Interviewer: The target is a Fido domain-containing protein from Atopobium minutum: MDIFTKRLVFDQEELDAVVESVLQLHDEVLASTDFLTYNAHRENEEDAVSSAAYSVFCVPCFDKRYATAINQIASFCVRLAKDHAFADGNKRTASMVPPAMIAYYSNGKCTLCINDDELYECIEGAATGQIDELAFAEILLSKIKMQ

The starting design is a 77-residue minibinder: SSEELKEMAEEIIEEAEEAIKELLSGEISREDFEEIIESAREVLKVAKEEGEEELISRVRRILYAMVFVHQEVYSRQ

Backbone model:
């Protein structure tokens, strides 16, 4: 789909699939790091991820933060970083979502080419209110290469 | 941190990018896609052992894009 001009609208099936995909990414983050895994999961992780995804992708909204798929992906990334759905790995998991969703919803035609440190700084800044979510979305947009 | 690892990482990244396109167009089997995921995991493991931070970052990112795409495609079927 055209991630630059169209917004995503999830039905229940897509919502459930994206939530499960984010939970899978979190498991991958934990498996690839030296975390003390006994403190790495919370009760209600799924509900928290679902609430964040629902707010961004399922609610009819005229907010500029949700005007395009890129804007929605940026907002969802920020919510994942802020909401503490996970006991550990929240920011790391959030950072893997924009590259993955851009690749998936562009049908493999777009790649996010941003340095990890720059991406982490943007996510941290947006989560603390130092960077506006729309500004974060513009940064993501500037780092997309079409194939 | 050998030239061999850099070549392996660049090769797996290119292969993964193509595999994502092929999966989304129905041109690669589930099994072949999963083999590429496992190859990327092995390259990531070696990159971590060698302390190659840039290669770790690049391989991890493409690996996680593949994992997400895999889950999206096969959870809908």
């Amino acid at each position: 789909m055209d991630i630059f001009t169209k917004r995503l609208v999830f039905d229940q099936e897509e919502l459930d699939a994206v939530v499960e995909s984010v939970l899978q990414l979190h498991d991958e983050v934990l498996a690839s790091t030296d975390f003390l895994t006994y403190n790495a999961h919370r009760e209600n992780e799924e509900d928290a991820v679902s609430s964040a995804a629902y707010s961004v992708f399922c609610v009819p909204c005229f907010d500029k933060r949700y005007a395009t798929a890129i804007n929605q992906i940026a907002s969802f990334c920020v919510r994942l970083a802020k909401d503490h759905a996970f006991a550990d790995g929240n920011k790391r998991t959030a950072s893997m979502v924009p590259p993955a969703m851009i690749a998936y919803y562009s049908n493999g035609k777009c790649t996010l080419c941003i340095n990890d440190d720059e991406l982490y700084e943007c996510i941290e800044g947006a989560a603390t209110g130092q960077i506006d979510e729309l500004a974060f979305a513009e940064i993501l947009l500037s780092k997309i290469k079409m194939q | 941190s050998s030239e061999e690892l850099k070549e392996m990482a660049e090769e797996i990244i290119e292969e993964a990018e193509e595999a994502i396109k092929e999966l989304l167009s129905g041109e690669i089997s589930r099994e072949d896609f999963e083999e590429i995921i496992e190859s990327a995991r092995e390259v990531l493991k070696v990159a971590k052992e060698e302390g190659e931070e840039e290669l770790i970052s690049r391989v991890r990112r493409i690996l996680y894009a593949m994992v997400f795409v895999h889950q999206e495609v096969y959870s809908r079927q």

Where do they meet?

Designer: The binder's third helix lies across target helices that carry Ser21, Leu25, Met96, Ala100 and Tyr104. Around this largely nonpolar patch sit the target's acidic Glu14, Glu20, Glu28 and Asp116. All structures and outcomes here are computed, with no experiment behind them.

Interviewer: Each mutant is compared with the baseline, the best binder so far. What about p.Gln71Tyr with p.Arg76Asn, both in the third helix?

Designer: Predicted affinity is far lower. Gln71 rests against the target's Glu20 and Ser21, whereas tyrosine meets Ser21 and Gln24. Asn76 gives up arginine's salt bridge to target Glu14 and only grazes the surface. Either change could be responsible.

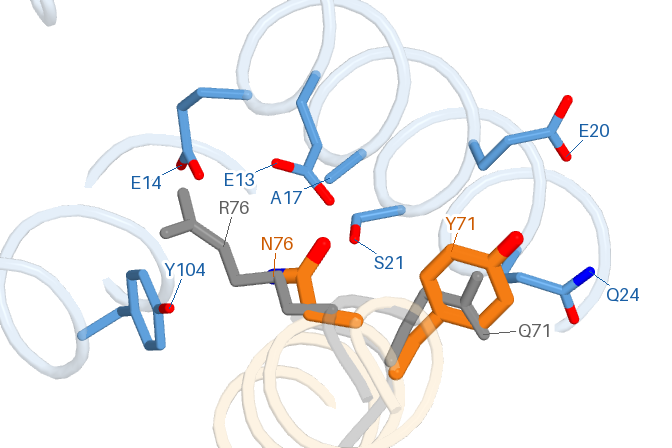
Substitutions p.Gln71Tyr and p.Arg76Asn near target Glu14, Glu20, Ser21 and Gln24, with old side chains gray, new ones orange and target residues blue. The close-ups each come from a single predicted structure, whose polar contacts are dashed; the description keeps to bonds found in a majority of the models.

Interviewer: And p.Glu17Gln, in the first helix?

Designer: Predicted affinity is essentially unchanged. Glutamate just brushes target Thr111, and glutamine brushes Thr111 and Gln147. Charge seems to matter little at this fringe.

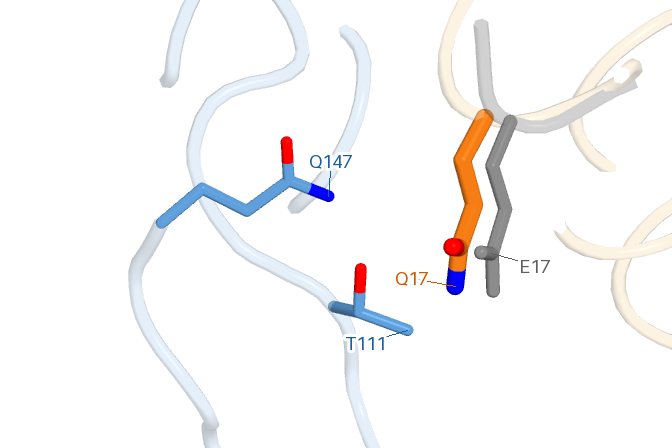
Substitution p.Glu17Gln beside target Thr111 and Gln147.

Interviewer: What does p.Gln71Leu do together with p.Glu72Asp?

Designer: The pair is expected to hurt badly, and no reliable binding arrangement emerges. Glu72 normally lies against the target's Ala17, Val18, Ser21 and Tyr104. Aspartate keeps the charge with less reach, and leucine removes a polar group, but their effects cannot be separated.

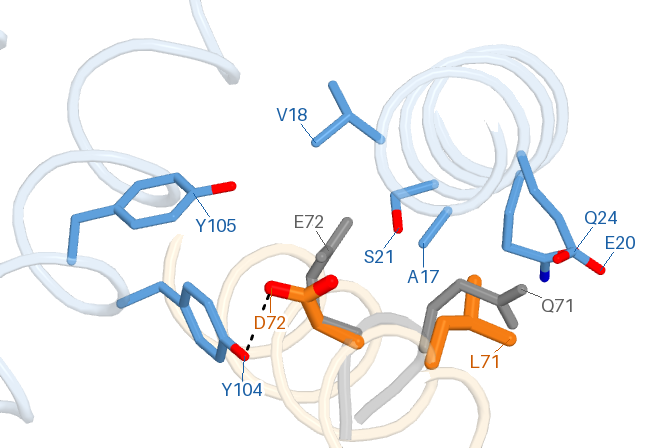
Substitutions p.Gln71Leu and p.Glu72Asp with target Ala17, Val18, Glu20, Ser21 and Tyr104.

Interviewer: How about p.Arg41Trp, in the second helix, with p.Tyr64Trp, in the third?

Designer: Predicted affinity decreases sharply, and the binder's placement becomes uncertain. In the baseline, Arg41 forms a salt bridge with target Glu28, while Tyr64 hydrogen-bonds to that residue's backbone and to target Ser32. Tryptophan has neither arginine's charge nor tyrosine's hydroxyl.

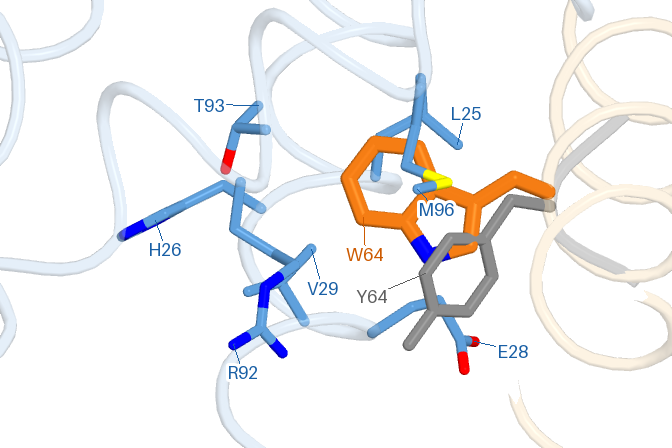
Substitution p.Tyr64Trp, laid onto the earlier design's pose, near target Leu25, Glu28, Val29 and Met96.

Interviewer: And p.Tyr64Trp alone?

Designer: It too is predicted to diminish binding greatly. Like tyrosine, tryptophan sits against the target's Leu25, Glu28, Val29 and Met96, but the hydrogen bonds vanish, and binder Phe68 loses touch with Leu25. This spot apparently suits a smaller ring with a polar tip.

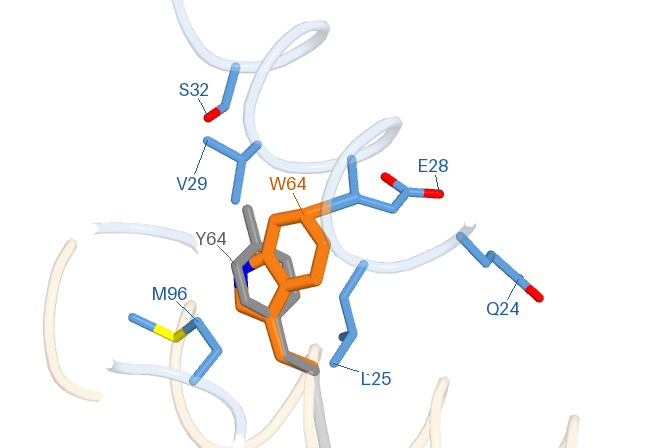
Substitution p.Tyr64Trp among target Leu25, Glu28, Val29, Ser32 and Met96.

Interviewer: What happens with p.Ser57Arg, earlier in that helix?

Designer: Predicted affinity is lower. Serine hydrogen-bonds to target Asp116, whereas arginine leans on it without a hydrogen bond or salt bridge. Opposite charges still need suitable geometry, and the short hydroxyl seems better placed.

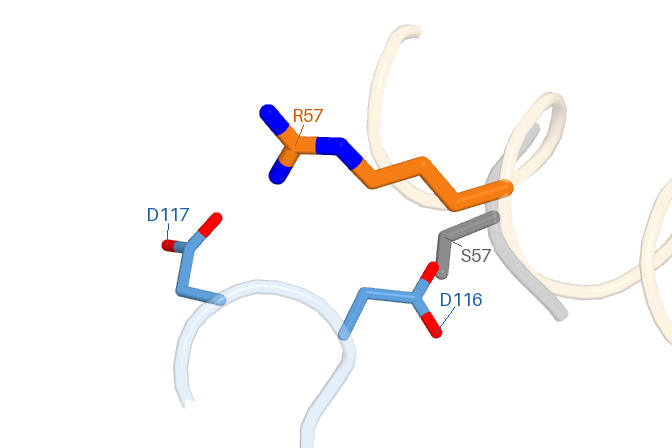
Substitution p.Ser57Arg beside target Asp116 and Asp117.

Interviewer: What about p.Phe68Leu, in the middle of the interface?

Designer: It is expected to hurt severely, leaving no dependable model of the complex. Phenylalanine nestles among the target's Ser21, Leu25, Ala100, Met101 and Tyr104. Leucine is also hydrophobic, but probably too small to fill that pocket.

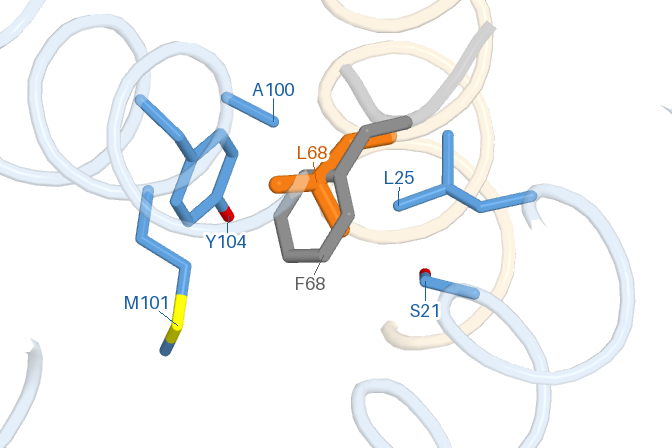
Substitution p.Phe68Leu with target Ser21, Leu25, Ala100, Met101 and Tyr104.

Interviewer: And p.Arg76Leu, near the binder's C-terminus?

Designer: This is predicted to boost binding, so it enters the baseline. The salt bridge to target Glu14 goes, and leucine settles against Glu13 and Ala17 instead. Exposed salt bridges often contribute little because water competes for the charges, so covering nonpolar surface may be worth more here.

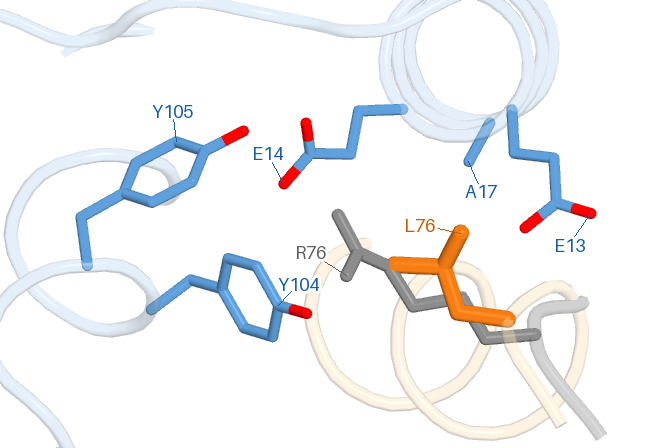
Substitution p.Arg76Leu near target Glu13, Glu14 and Ala17.

Interviewer: What if p.Glu17Gln is combined with p.Ala65Thr?

Designer: Predicted affinity increases, and both are carried forward. Gln17 remains peripheral, while Thr65 contacts target Ala100, as alanine does. Binder Arg61 gains a hydrogen bond to the target's Leu112 backbone, although binder Tyr64 loses its bond to the Glu28 backbone. Since p.Glu17Gln alone makes no difference on the earlier baseline, threonine is the likelier contributor, perhaps through a snugger fit, but it never appears alone.

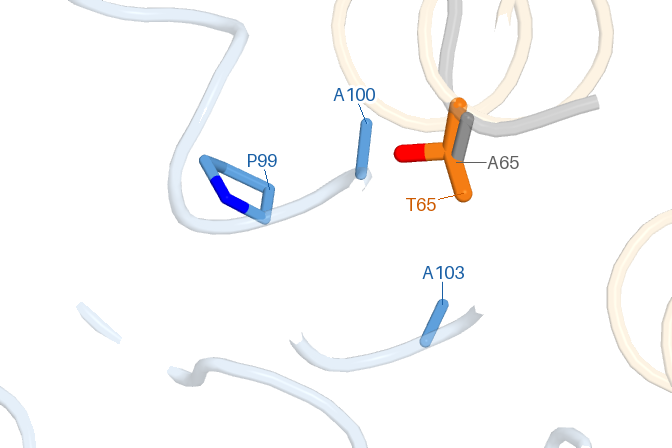
Substitution p.Ala65Thr beside target Pro99, Ala100 and Ala103.

Interviewer: How does p.Phe68Leu fare on this baseline?

Designer: Predicted affinity is again much lower. This time the complex can be modelled: leucine keeps the target's Ser21, Leu25 and Ala100 but no longer reaches Met101 or Tyr104. That supports the idea of an underfilled pocket.

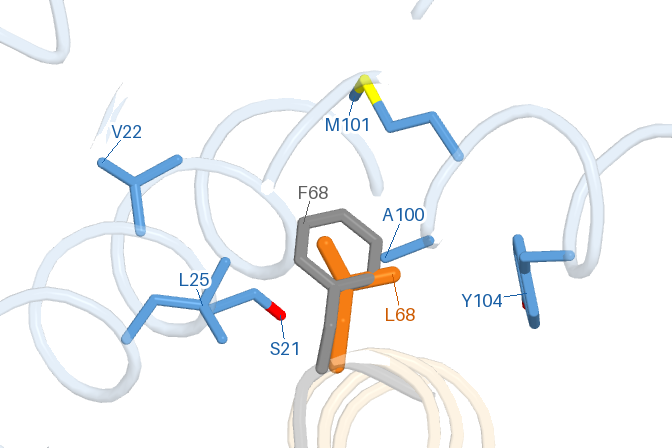
Substitution p.Phe68Leu among target Ser21, Leu25, Ala100, Met101 and Tyr104.

Interviewer: What about p.Gln71Glu?

Designer: It is predicted to diminish binding drastically, and the binder sits differently. Glutamine lies against the target's Glu20, Ser21 and Gln24, but glutamate ends up by Pro99, Ala100 and Ala103. The side chains are nearly the same shape, so repulsion from Glu20 is a plausible cause.

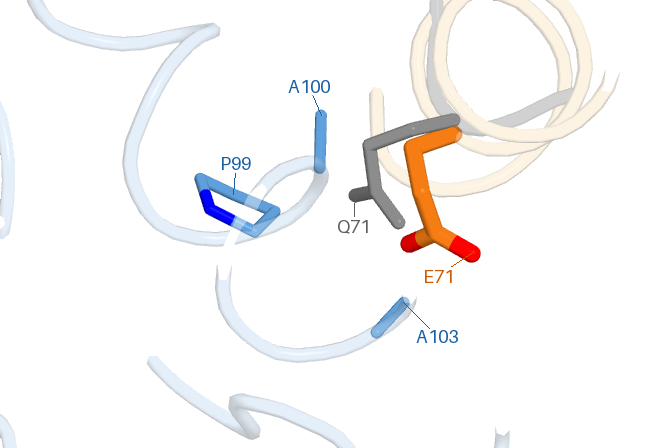
Substitution p.Gln71Glu by target Pro99, Ala100 and Ala103, with the old binder laid onto the new pose.

Interviewer: And p.Arg60Asn?

Designer: Predicted affinity holds about level, so Arg60 stays. Arginine forms a salt bridge with target Asp116 in this baseline, while asparagine makes no consistent contact. The bridge looks dispensable, perhaps because binder Ser57 and Arg61 already engage that aspartate.

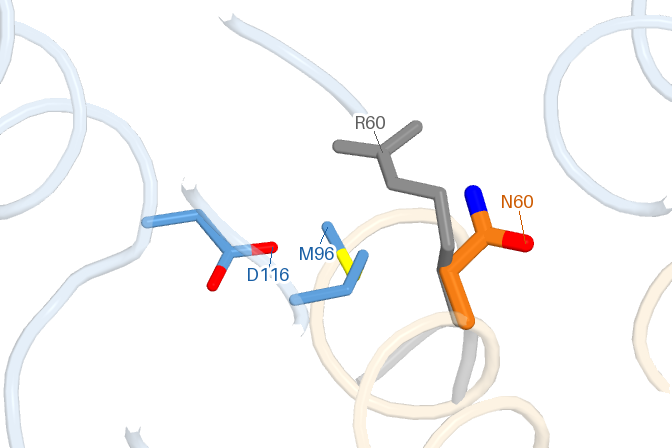
Substitution p.Arg60Asn near target Met96 and Asp116.

Interviewer: What does p.Phe68Trp do?

Designer: It is expected neither to help nor to hurt, and phenylalanine remains. Tryptophan keeps the same target neighbours and adds Val18, Val22 and Val97. The pocket seems to accept a larger aromatic ring, though the contacts don't explain why the extra reach brings no gain.

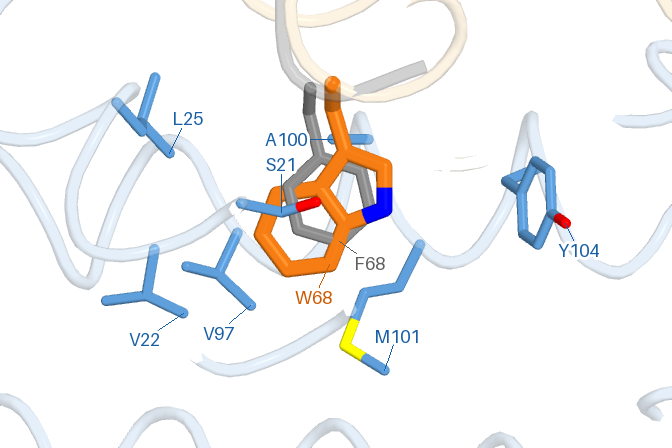
Substitution p.Phe68Trp among target Ser21, Val22, Leu25, Val97, Ala100, Met101 and Tyr104.

Interviewer: How about p.Val69Leu with p.Leu76Arg?

Designer: Together they are expected to hurt a great deal. Arginine regains its salt bridge to target Glu14 but loses leucine's contacts with Glu13 and Ala17. Leu69 touches target Tyr104 as valine does, while binder Phe68 loses that contact. Undoing the earlier gain at position 76 probably costs something, and crowding by Leu69 may add to it.

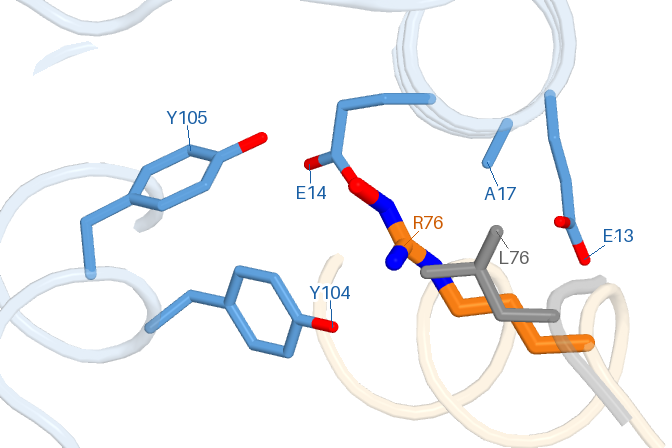
Substitution p.Leu76Arg near target Glu13, Glu14 and Ala17.

Interviewer: And p.Glu72Met?

Designer: Predicted affinity is higher, and methionine joins the baseline. It keeps glutamate's contacts with the target's Ala17, Val18, Ser21 and Tyr104, along with a backbone hydrogen bond to Ser21. What disappears is a negative charge close to target Glu14. A neutral chain of similar length probably relieves that repulsion and better matches the nonpolar neighbours.

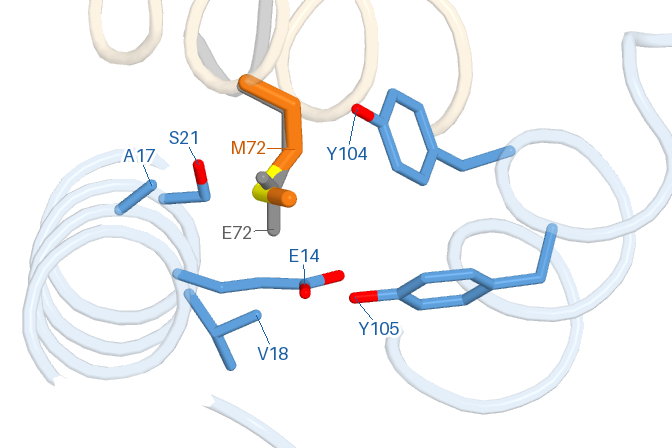
Substitution p.Glu72Met with target Glu14, Ala17, Val18, Ser21 and Tyr104.

Interviewer: What about p.Gln71Arg?

Designer: Predicted affinity barely moves, so Gln71 is kept. Arginine retains contact with the target's Glu20 and Ser21, adding a salt bridge to Glu20 and a hydrogen bond to Gln24, while binder Tyr64 slips away from target Val29. Positive charge is tolerated here, but the new bonds may only repay the cost of pulling it from water.

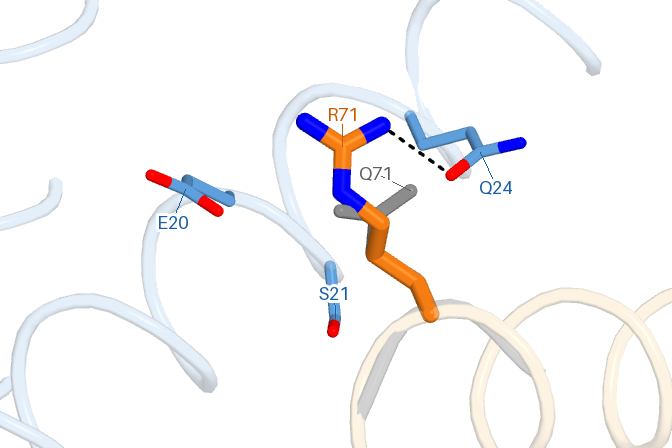
Substitution p.Gln71Arg beside target Glu20, Ser21 and Gln24.

Interviewer: Which design comes out best overall?

Designer: The one carrying p.Glu17Gln, p.Ala65Thr, p.Glu72Met and p.Arg76Leu. Its interface is modelled with confidence, and its predicted affinity is far higher than the starting design's.

Its sequence is: SSEELKEMAEEIIEEAQEAIKELLSGEISREDFEEIIESAREVLKVAKEEGEEELISRVRRILYTMVFVHQMVYSLQ

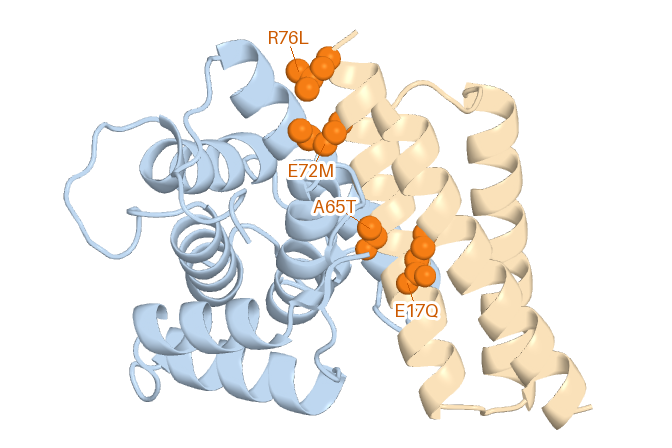
The whole final complex, with the target pale blue, the binder pale orange and side chains that differ from the start as orange spheres.

Interviewer: So what does this target want from a binder?

Designer: The predictions favor an interface carried by the third helix. Binder position 68 needs a large aromatic, phenylalanine or tryptophan, in the pocket by target Leu25, Ala100 and Met101. Position 64 suits tyrosine, which combines packing with a hydrogen bond to target Ser32, and position 57 suits serine beside target Asp116. Toward the helix's end, methionine at 72 and leucine at 76 are preferred over the original charged residues around target Ala17. Threonine at 65 probably contributes, and 71 accepts glutamine or arginine.

The predictions argue against leucine at 68, tryptophan at 64, arginine at 57, and acidic side chains facing the target's Glu14 or Glu20. They also caution against counting on salt bridges, since those from binder positions 60, 71 and 76 bring no evident advantage in predicted affinity.